Notes on an antibody Fv against a plant defensin-like peptide

The target was a defensin-like, cysteine-rich peptide from asterids, a group of flowering plants. Defensins are small proteins held in shape by disulfide bonds.

Target: MQTKYIFALMVLLVLALSSHDANGSLCRSPSQKFKGPCFSDSNCQSVCEGEGFTGGECEGFRRRCFCSKPC

The binder was an antibody Fv, a heavy-chain variable domain (HC) paired with a light-chain variable domain (LC).

Starting design, HC then LC: VH: EVQLVESGGGLVQPGRSLRLSCAASGFTFSSYIMHWVRQAPGKGLEWVSGIMKSGNKGGYADSVKGRFTISRDNAKNSLYLQMNSLRAEDTALYYCAKPLGPSSKSGGIFGVWGQGTMVTVSS VL: DIQMTQSPSSVSASVGDRVTITCRATQGIINKLAWYQQKPGKAPKLLIYAASTLQSGVPSRFSGSGSGTDFTLTISSLQPEDFATYYCQQTFIGYFTFGGGTKVEIK

The predicted pose of the binder on its target:
Amino acid sequence: MQTKYIFALMVLLVLALSSHDANGSLCRSPSQKFKGPCFSDSNCQSVCEGEGFTGGECEGFRRRCFCSKPC
Amino acid sequence: EVQLVESGGGLVQPGRSLRLSCAASGFTFSSYIMHWVRQAPGKGLEWVSGIMKSGNKGGYADSVKGRFTISRDNAKNSLYLQMNSLRAEDTALYYCAKPLGPSSKSGGIFGVWGQGTMVTVSS
Amino acid sequence: DIQMTQSPSSVSASVGDRVTITCRATQGIINKLAWYQQKPGKAPKLLIYAASTLQSGVPSRFSGSGSGTDFTLTISSLQPEDFATYYCQQTFIGYFTFGGGTKVEIK
């Protein structure tokens, strides 16, 4: 096995193990139905799933619920 | 043993200010979202405010928004409520409340309550 | 905000009776509901969370049920120490709101 293939495979594996690409494909928006301060990520996610998103979490200085989905 | 001890209540005239304190012990205070809940004499429970673990602003009930400020000092295991422009309608027993667990999953479930500190706003 | 409506506002019952208290939310809250007991002169005590999960140390005669908008607290066999006011609370969205309370009186 040539050293060139081993190095190229290691680079591809490092890139595949990076979480950057998975995170870089998410679109986020404020929840339309979660009004007020966000004290629970799981509650936020539940509301966001009802809005057609795949995820949700409490974000920002004011701790608002933001929904996320692949885009 | 988890303990929450409120203080700073009293009798004040309308338009004046008070600062409530809650001394916490028996748990890692800095790991918990903390809340104030009040109960007017002979009435039900009303959530007043909550504050994030790091001391970021949380939220306020509409009845107190713009007049009350929640804060915390994690080094002193203490929660505070600054109450300005007090009204007769703010007369209540004020409780400090701790969530059931440290995670955001239980942030709105009040597992431990103090005994409260009475605030009376009267001419 | 999500409003919580309890009924009845009060009930008188005998020791050993089954007591049922209802709580309704103006919006769906899944199972994000807690029940509290408050005895005169005391702070509230958590009984039930997540609609049906008993808090540690709470007697098994207390039970909760429901989801969505309609929830029930049941005391299967009322005891003298159950004289108290009971409150529901939605734990779902950050402006947490409580029901108006139900006073349970022992005959």
């Amino acid at each position: 096995m040539q050293t060139k293939y081993i190095f190229a495979l290691m680079v591809l594996l490092v890139l595949a193990l990076s979480s950057h690409d998975a995170n870089g494909s998410l679109c986020r928006s404020p929840s339309q139905k979660f009004k007020g301060p966000c004290f629970s990520d799981s509650n936020c996610q539940s509301v966001c799933e009802g809005e057609g998103f795949t995820g949700g979490e409490c974000e920002g200085f004011r701790r608002r619920c933001f929904c996320s989905k692949p885009c | 043993e988890v303990q929450l001890v409120e203080s700073g209540g009293g009798l004040v005239q309308p338009g004046r200010s008070l600062r409530l304190s809650c001394a916490a012990s028996g748990f890692t205070f800095s790991s918990y979202i903390m809340h104030w809940v009040r109960q007017a004499p002979g009435k039900g429970l009303e959530w007043v405010s909550g504050i994030m673990k790091s001391g970021n602003k949380g939220g306020y009930a509409d009845s107190v928004k713009g007049r009350f400020t929640i804060s915390r000092d994690n080094a002193k295991n203490s929660l505070y409520l600054q109450m300005n422009s007090l009204r007769a309608e703010d007369t209540a027993l004020y409780y400090c409340a701790k969530p059931l667990g440290p995670s955001s999953k239980s942030g709105g479930i009040f597992g431990v309550w103090g005994q409260g500190t009475m605030v009376t706003v009267s001419s | 905000d999500i409003q919580m409506t309890q009924s009845p506002s009060s009930v008188s019952a005998s020791v050993g009776d089954r007591v049922t208290i209802t709580c309704r939310a103006t919006q769906g809250i899944i199972n994000k509901l807690a029940w509290y007991q408050q005895k005169p002169g005391k702070a509230p005590k958590l009984l039930i969370y997540a609609a049906s999960t008993l808090q540690s140390g709470v007697p098994s005669r207390f039970s909760g049920s429901g989801s969505g908008t309609d929830f029930t607290l049941t005391i299967s066999s009322l005891q003298p120490e159950d004289f108290a006011t009971y409150y529901c609370q939605q734990t779902f969205i950050g402006y947490f709101t409580f029901g108006g309370g139900t006073k349970v009186e022992i005959k």

Residues are numbered sequentially along each chain. The modelling did not settle on a trustworthy placement for the starting design, so its contacts could not be read. All structures and binding outcomes here are computed estimates, and only experiments could confirm them. Each variant was compared with the baseline, meaning the best design so far.

The first variant took LC phenylalanine 92 to arginine, in the third light-chain loop (CDR-L3). With no reliable pose, what Phe92 touched was unknown. Scored against the target, the variant showed a predicted loss in affinity, and the starting design remained the baseline. Arg92 had no dependable pose either, so the contacts could not explain the result. One possibility is that a charged side chain suited this spot less well than an aromatic one.

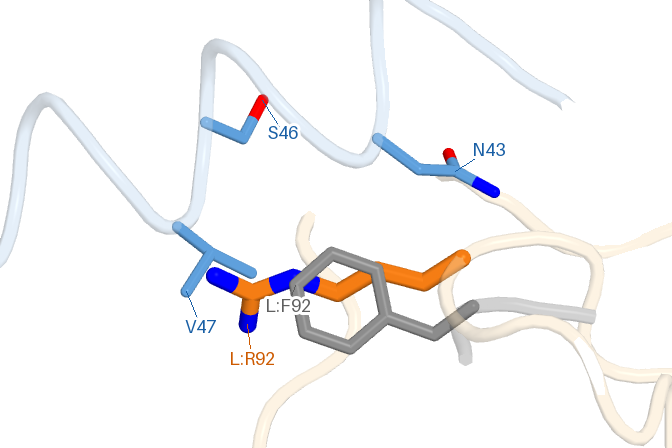
Close-up of LC phenylalanine 92 to arginine, with the old side chain in gray, the new one in orange and target residues Asn43, Ser46 and Val47 in blue. Only one of the repeated predictions is pictured each time, with dashes for its possible hydrogen bonds; the text goes by what most predictions agree on, which may be fewer bonds.

Next came LC phenylalanine 96 to isoleucine, near the end of CDR-L3. The old residue's contacts were again unreadable. I'd call this replacement a predicted loser for binding the target, and the baseline did not change. Ile96 also lacked a reliable pose. Isoleucine is greasy but not aromatic, so the loss of the flat ring may have mattered.

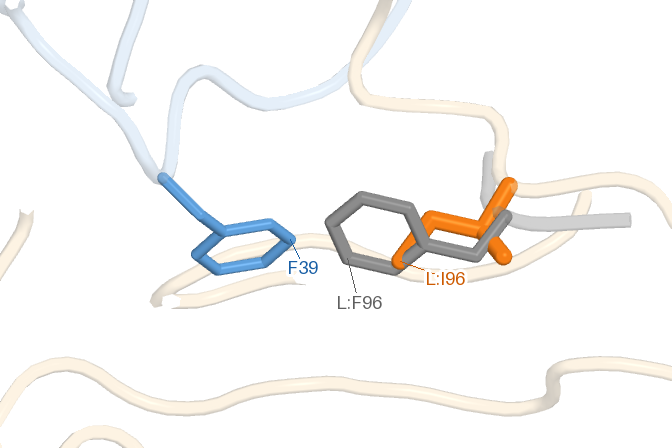
Close-up of LC phenylalanine 96 to isoleucine, with target residue Phe39 drawn.

The third variant moved to the long third heavy-chain loop (CDR-H3), taking HC serine 104 to aspartate. Serine 104 had no readable contacts in the baseline. According to the prediction, the replacement made the binder better at holding the target, and it became the new baseline. A confident pose now appeared at this position. Asp104 made a backbone hydrogen bond to target Ser40, while its side chain bonded to Ser42 and to the backbone of Asp41 and Ser42. It also sat close to the like charge of Asp41. The likely reason is that a carboxylate suited this polar, serine-containing stretch well enough to outweigh that repulsion.

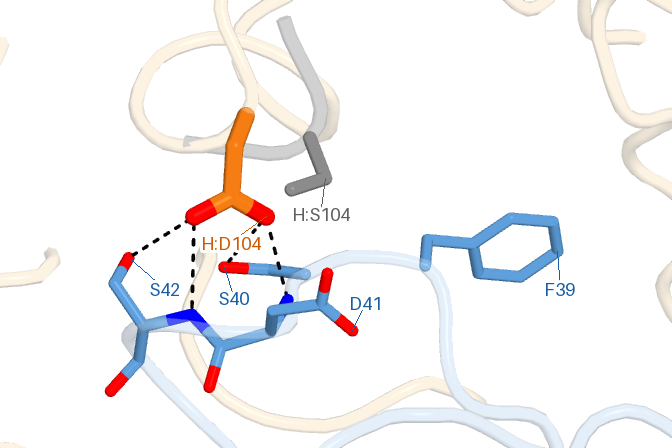
Close-up of HC serine 104 to aspartate, with target residues Phe39, Ser40, Asp41 and Ser42 drawn.

The following variant carried two replacements, HC glycine 107 to alanine in CDR-H3 and LC threonine 91 to asparagine in CDR-L3. Gly107 had no steady contact with the target, while Thr91 made a backbone hydrogen bond to target Asn43. Scored against the target, the pair gave a predicted gain in affinity, and both were carried forward. Ala107 now packed against Phe39, and Asn91 kept the same backbone bond. The small new greasy contact may have helped, but the replacements were made together and their shares cannot be separated.

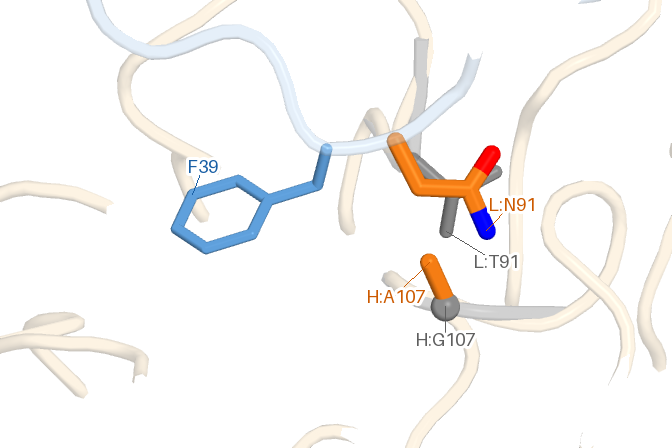
Close-up of LC threonine 91 to asparagine and HC glycine 107 to alanine, with target residue Phe39 drawn.

Then HC lysine 105 went to proline, next to Asp104. Lys105 had only slight contact with target Ser40 and Ser42. I'd call this replacement neutral for binding the target, as predicted, and the baseline kept its lysine. Pro105 just grazed Ser42. With so little contact before or after, the side chain here probably had little to contribute.

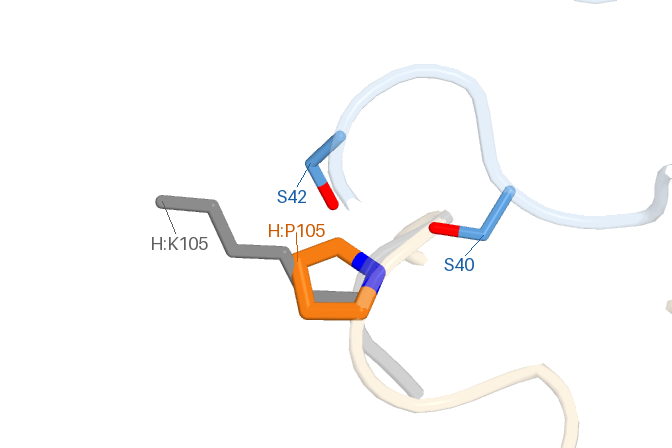
Close-up of HC lysine 105 to proline, with target residues Ser40 and Ser42 drawn.

LC position 92 came up a second time, now with phenylalanine to leucine. In the baseline, Phe92 made a backbone hydrogen bond to target Asn43 and packed on Asn43, Ser46 and Val47. According to the prediction, the replacement made the binder better at holding the target, and Leu92 entered the baseline. It kept the backbone bond and its packing on Asn43 and Val47, but gave up Ser46. Nearby, LC Ile93 lost its packing on Val47, while the side chain of LC Gln27 gained a hydrogen bond to the backbone of Lys33. A smaller greasy side chain may simply have fitted this patch better.

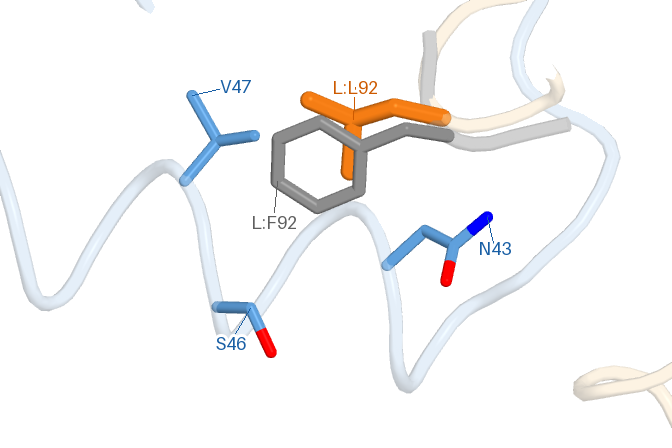
Close-up of LC phenylalanine 92 to leucine, with target residues Asn43, Ser46 and Val47 drawn.

The next variant took LC tyrosine 95 to threonine, also in CDR-L3. Tyr95 packed on target Gly36 and Pro37. Scored against the target, the variant showed no predicted change in affinity, and the tyrosine stayed. Thr95 made only slight contact with Pro37, and HC Lys105 lost its packing on Ser42. The ring of Tyr95 was apparently contributing little, despite its contacts.

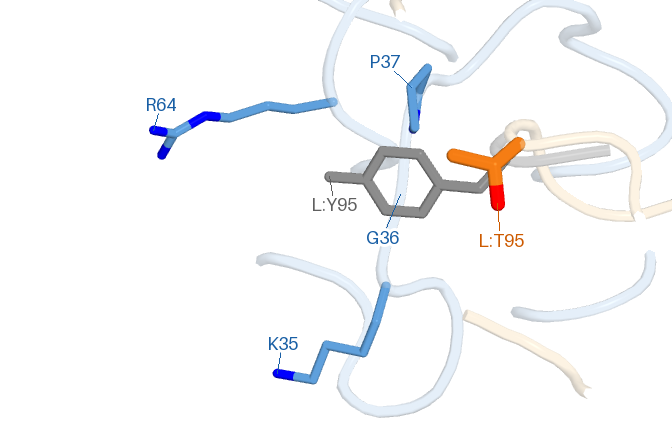
Close-up of LC tyrosine 95 to threonine, with target residues Lys35, Gly36, Pro37 and Arg64 drawn.

The same tyrosine was then taken to proline, so the contacts at stake were again those with Gly36 and Pro37. I'd call LC tyrosine 95 to proline a predicted winner for binding the target, and it joined the baseline. Pro95 touched Pro37 only lightly, so the contacts do not explain the gain. Proline restricts the backbone, and a stiffer loop is one possible reason.

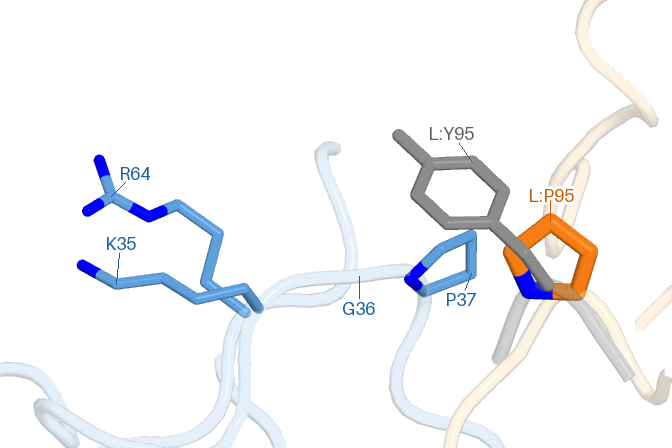
Close-up of LC tyrosine 95 to proline, with target residues Lys35, Gly36, Pro37 and Arg64 drawn.

In the second heavy-chain loop (CDR-H2), HC glycine 58 went to alanine. Gly58 lightly touched target Pro37, Phe39 and Arg63. According to the prediction, the replacement made the binder worse at holding the target, and glycine was kept. Ala58 had no steady contact. HC Lys57 picked up a hydrogen bond to the backbone of Gly60 and packing on Phe61 and Arg63, while LC Ile93 lost its packing on Gly36. Even one added methyl group may have been too much for this spot.

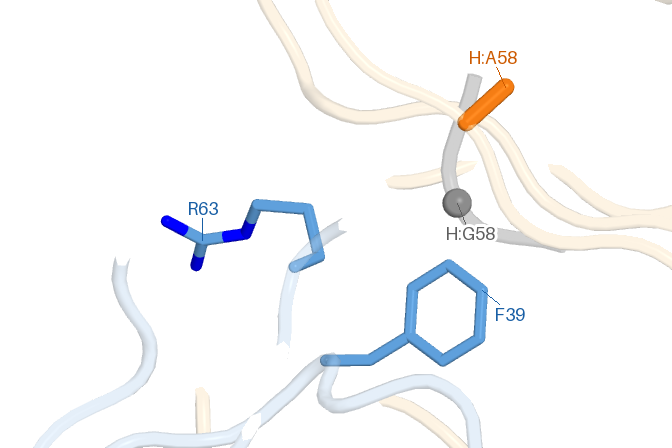
Close-up of HC glycine 58 to alanine, with target residues Phe39 and Arg63 drawn.

HC lysine 105 was tried again, this time to asparagine. In the current baseline, Lys105 packed on target Ser42. Scored against the target, the variant showed no predicted change in affinity, and lysine stayed. Asn105 made slight contact with Ser40 and Ser42. As with proline, the exact side chain seemed to matter little.

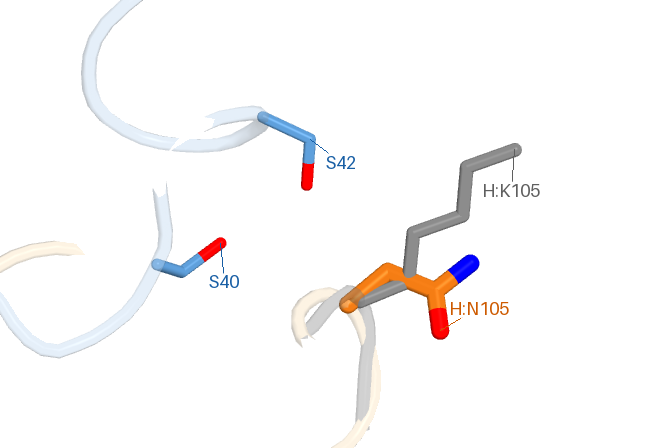
Close-up of HC lysine 105 to asparagine, with target residues Ser40 and Ser42 drawn.

LC phenylalanine 96 was then taken to asparagine. With a confident pose in hand, Phe96 could be seen packing on target Phe39. I'd call this replacement a clear loser for binding the target, with a large predicted loss, and the baseline stood. Asn96 had no steady contact. The backbone bond from LC Leu92 to Asn43 and the Gln27 bond to Lys33 also went, although HC Trp47 gained packing on Pro37. A polar amide was probably a poor substitute for an aromatic ring facing Phe39.

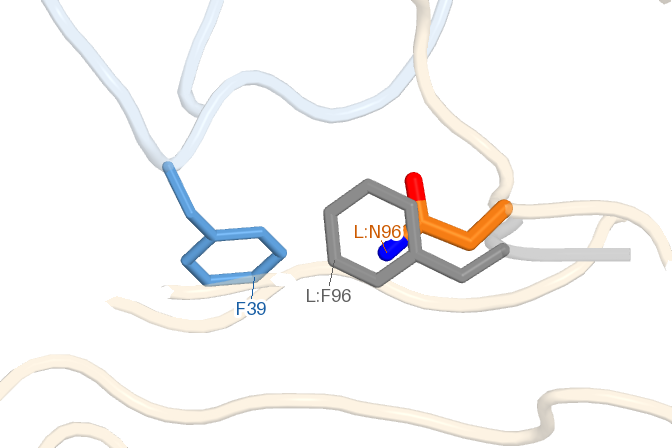
Close-up of LC phenylalanine 96 to asparagine, with target residue Phe39 drawn.

The next variant took LC glycine 94 to aspartate, at a point in CDR-L3 where the baseline had a backbone-to-backbone hydrogen bond with target Pro37. According to the prediction, the replacement made the binder much worse at holding the target, and glycine stayed. No trustworthy pose remained, so no new contacts could be read. The added bulk, the charge, or both may have been unwelcome.

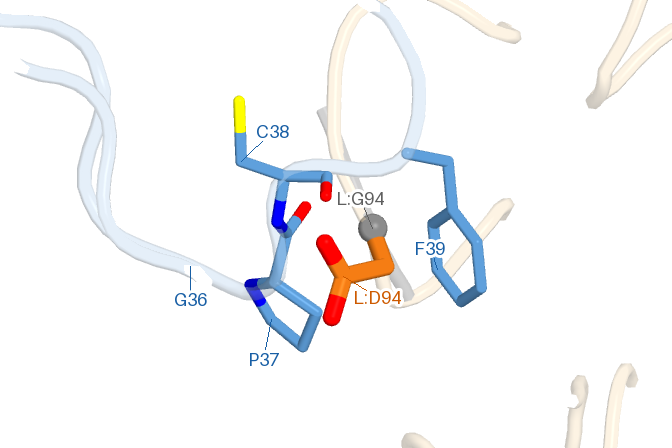
Close-up of LC glycine 94 to aspartate, the variant laid onto the earlier design's pose, with target residues Gly36, Pro37, Cys38 and Phe39 drawn.

A double variant followed, LC leucine 92 to tyrosine with LC proline 95 to isoleucine. Leu92 held its backbone bond to Asn43 and packed on Asn43 and Val47, while Pro95 lightly touched Pro37. Scored against the target, the pair showed a predicted loss in affinity, and neither was kept. Tyr92 actually gained contacts, with side-chain hydrogen bonds to Ser46 and the backbone of Val47, and Ile95 packed on Pro37. However, the Gly94 bond to Pro37 and the Gln27 bond to Lys33 disappeared. Losing those bonds may have outweighed the gains, though neither replacement can be blamed alone.

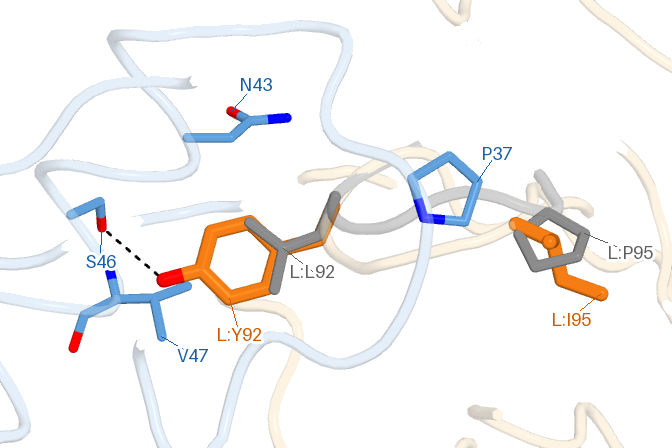
Close-up of LC leucine 92 to tyrosine and LC proline 95 to isoleucine, with target residues Pro37, Asn43, Ser46 and Val47 drawn.

Another pair joined HC glycine 59 to threonine, in CDR-H2, with LC asparagine 91 to methionine. Gly59 lightly touched Pro37 and Phe39, and Asn91 made its backbone bond to Asn43. I'd call the pair a loser for binding the target, with a large predicted loss, and the baseline was unchanged. Thr59 packed on Pro37, Met91 kept the backbone bond, and HC Lys57 gained contacts with Phe61 and Arg63. The contacts do not explain the drop, nor show which replacement caused it.

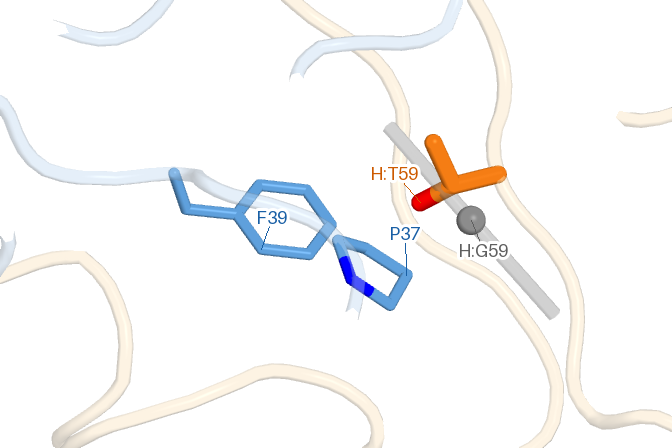
Close-up of HC glycine 59 to threonine, with target residues Pro37 and Phe39 drawn.

LC asparagine 91 to tyrosine was next combined with LC glycine 94 to aspartate. At stake were the backbone bonds to Asn43 and Pro37. According to the prediction, the pair made the binder much worse at holding the target, and the baseline remained. Neither new residue had a reliable pose. Aspartate 94 had already brought a large predicted loss by itself, so the effect of Tyr91 stays unknown.

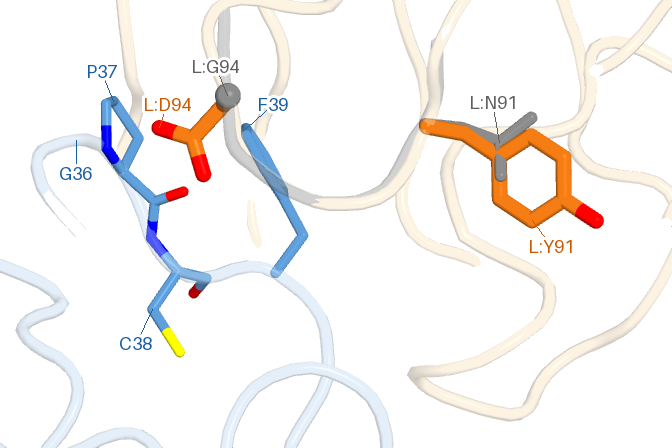
Close-up of LC glycine 94 to aspartate and LC asparagine 91 to tyrosine, the variant laid onto the earlier design's pose, with target residues Gly36, Pro37, Cys38 and Phe39 drawn.

LC glycine 94 was then taken to tyrosine, with the same bond to Pro37 in play. Scored against the target, the variant showed a large predicted loss in affinity, and glycine was kept. Tyr94 packed on Pro37 and Phe39, but the backbone bond was gone, as were HC Asp104's bond to Ser42 and HC Trp47's packing on Phe39. The large side chain probably disturbed a close fit.

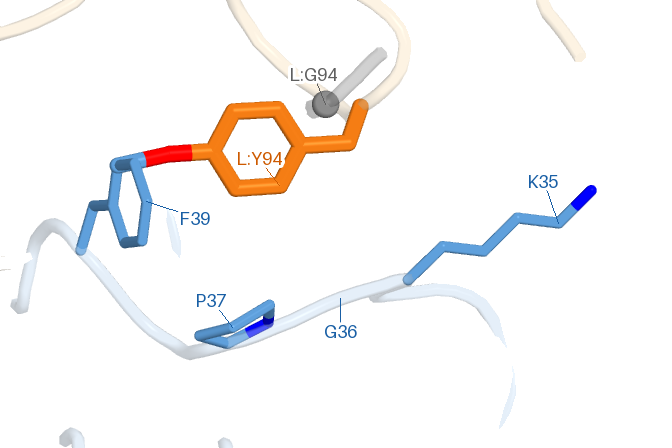
Close-up of LC glycine 94 to tyrosine, the old binder laid onto the new pose, with target residues Lys35, Gly36, Pro37 and Phe39 drawn.

Finally, LC glycine 94 went to serine, the smallest side chain tried there. The baseline contact was still the backbone bond with Pro37. I'd call this replacement a predicted loser for binding the target, and the baseline held. Ser94 made a side-chain hydrogen bond to the backbone of Pro37 and packed on Pro37 and Phe39, yet the original backbone bond was lost, along with HC Ala107's packing on Phe39. Even a small side chain seemed to cost more than it gave.

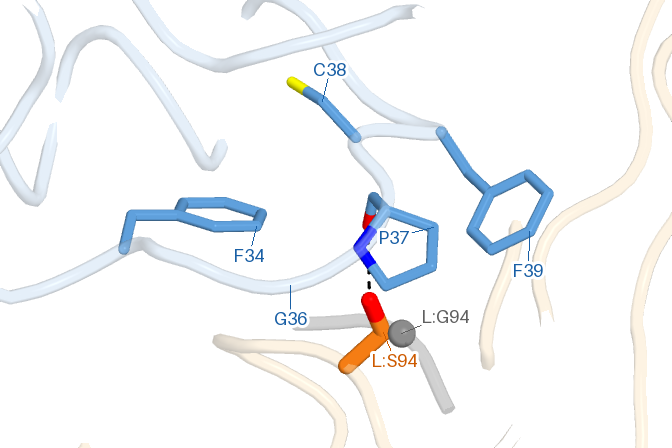
Close-up of LC glycine 94 to serine, with target residues Phe34, Gly36, Pro37, Cys38 and Phe39 drawn.

The overall best was therefore the baseline reached with LC proline 95. It carried HC Asp104 and Ala107 and LC Asn91, Leu92 and Pro95, and was predicted to bind far better than the starting design.

Final design, HC then LC: VH: EVQLVESGGGLVQPGRSLRLSCAASGFTFSSYIMHWVRQAPGKGLEWVSGIMKSGNKGGYADSVKGRFTISRDNAKNSLYLQMNSLRAEDTALYYCAKPLGPSDKSAGIFGVWGQGTMVTVSS VL: DIQMTQSPSSVSASVGDRVTITCRATQGIINKLAWYQQKPGKAPKLLIYAASTLQSGVPSRFSGSGSGTDFTLTISSLQPEDFATYYCQQNLIGPFTFGGGTKVEIK

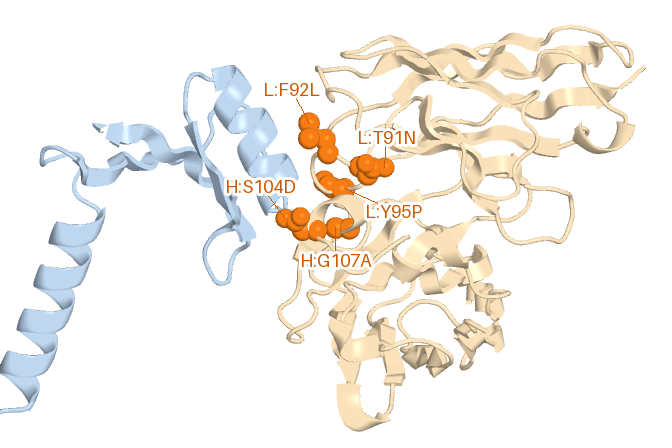
The whole final complex, with the target in pale blue, the binder in pale orange and the side chains that differ from the start as orange spheres.

Taken together, the predictions favored a binder that enclosed target Phe39 in greasy and aromatic side chains. In the final model HC Ile33, His35, Trp47, Met52 and Ala107 and LC Phe96 all packed on it. Position 96 favored phenylalanine over isoleucine and, by a wide margin, asparagine. For the polar stretch from Ser40 to Ser42, they favored a hydrogen-bonding acid at HC 104. At LC 92, facing Asn43 and Val47, they favored a mid-sized greasy residue: leucine beat phenylalanine, arginine lost to phenylalanine, and tyrosine lost only as part of a pair. LC 94 favored bare glycine, since aspartate, tyrosine and serine all lost. HC 58 also favored glycine over alanine, while the case for glycine at HC 59 rests on a double variant. LC 95 favored proline over tyrosine, for reasons the contacts did not show, and HC 105 tolerated change. Asparagine at LC 91 and alanine at HC 107 arrived together, so their separate worth remains open. What the predictions advise against is adding side chains at the close-fitting glycines or putting a polar residue where Phe96 meets Phe39.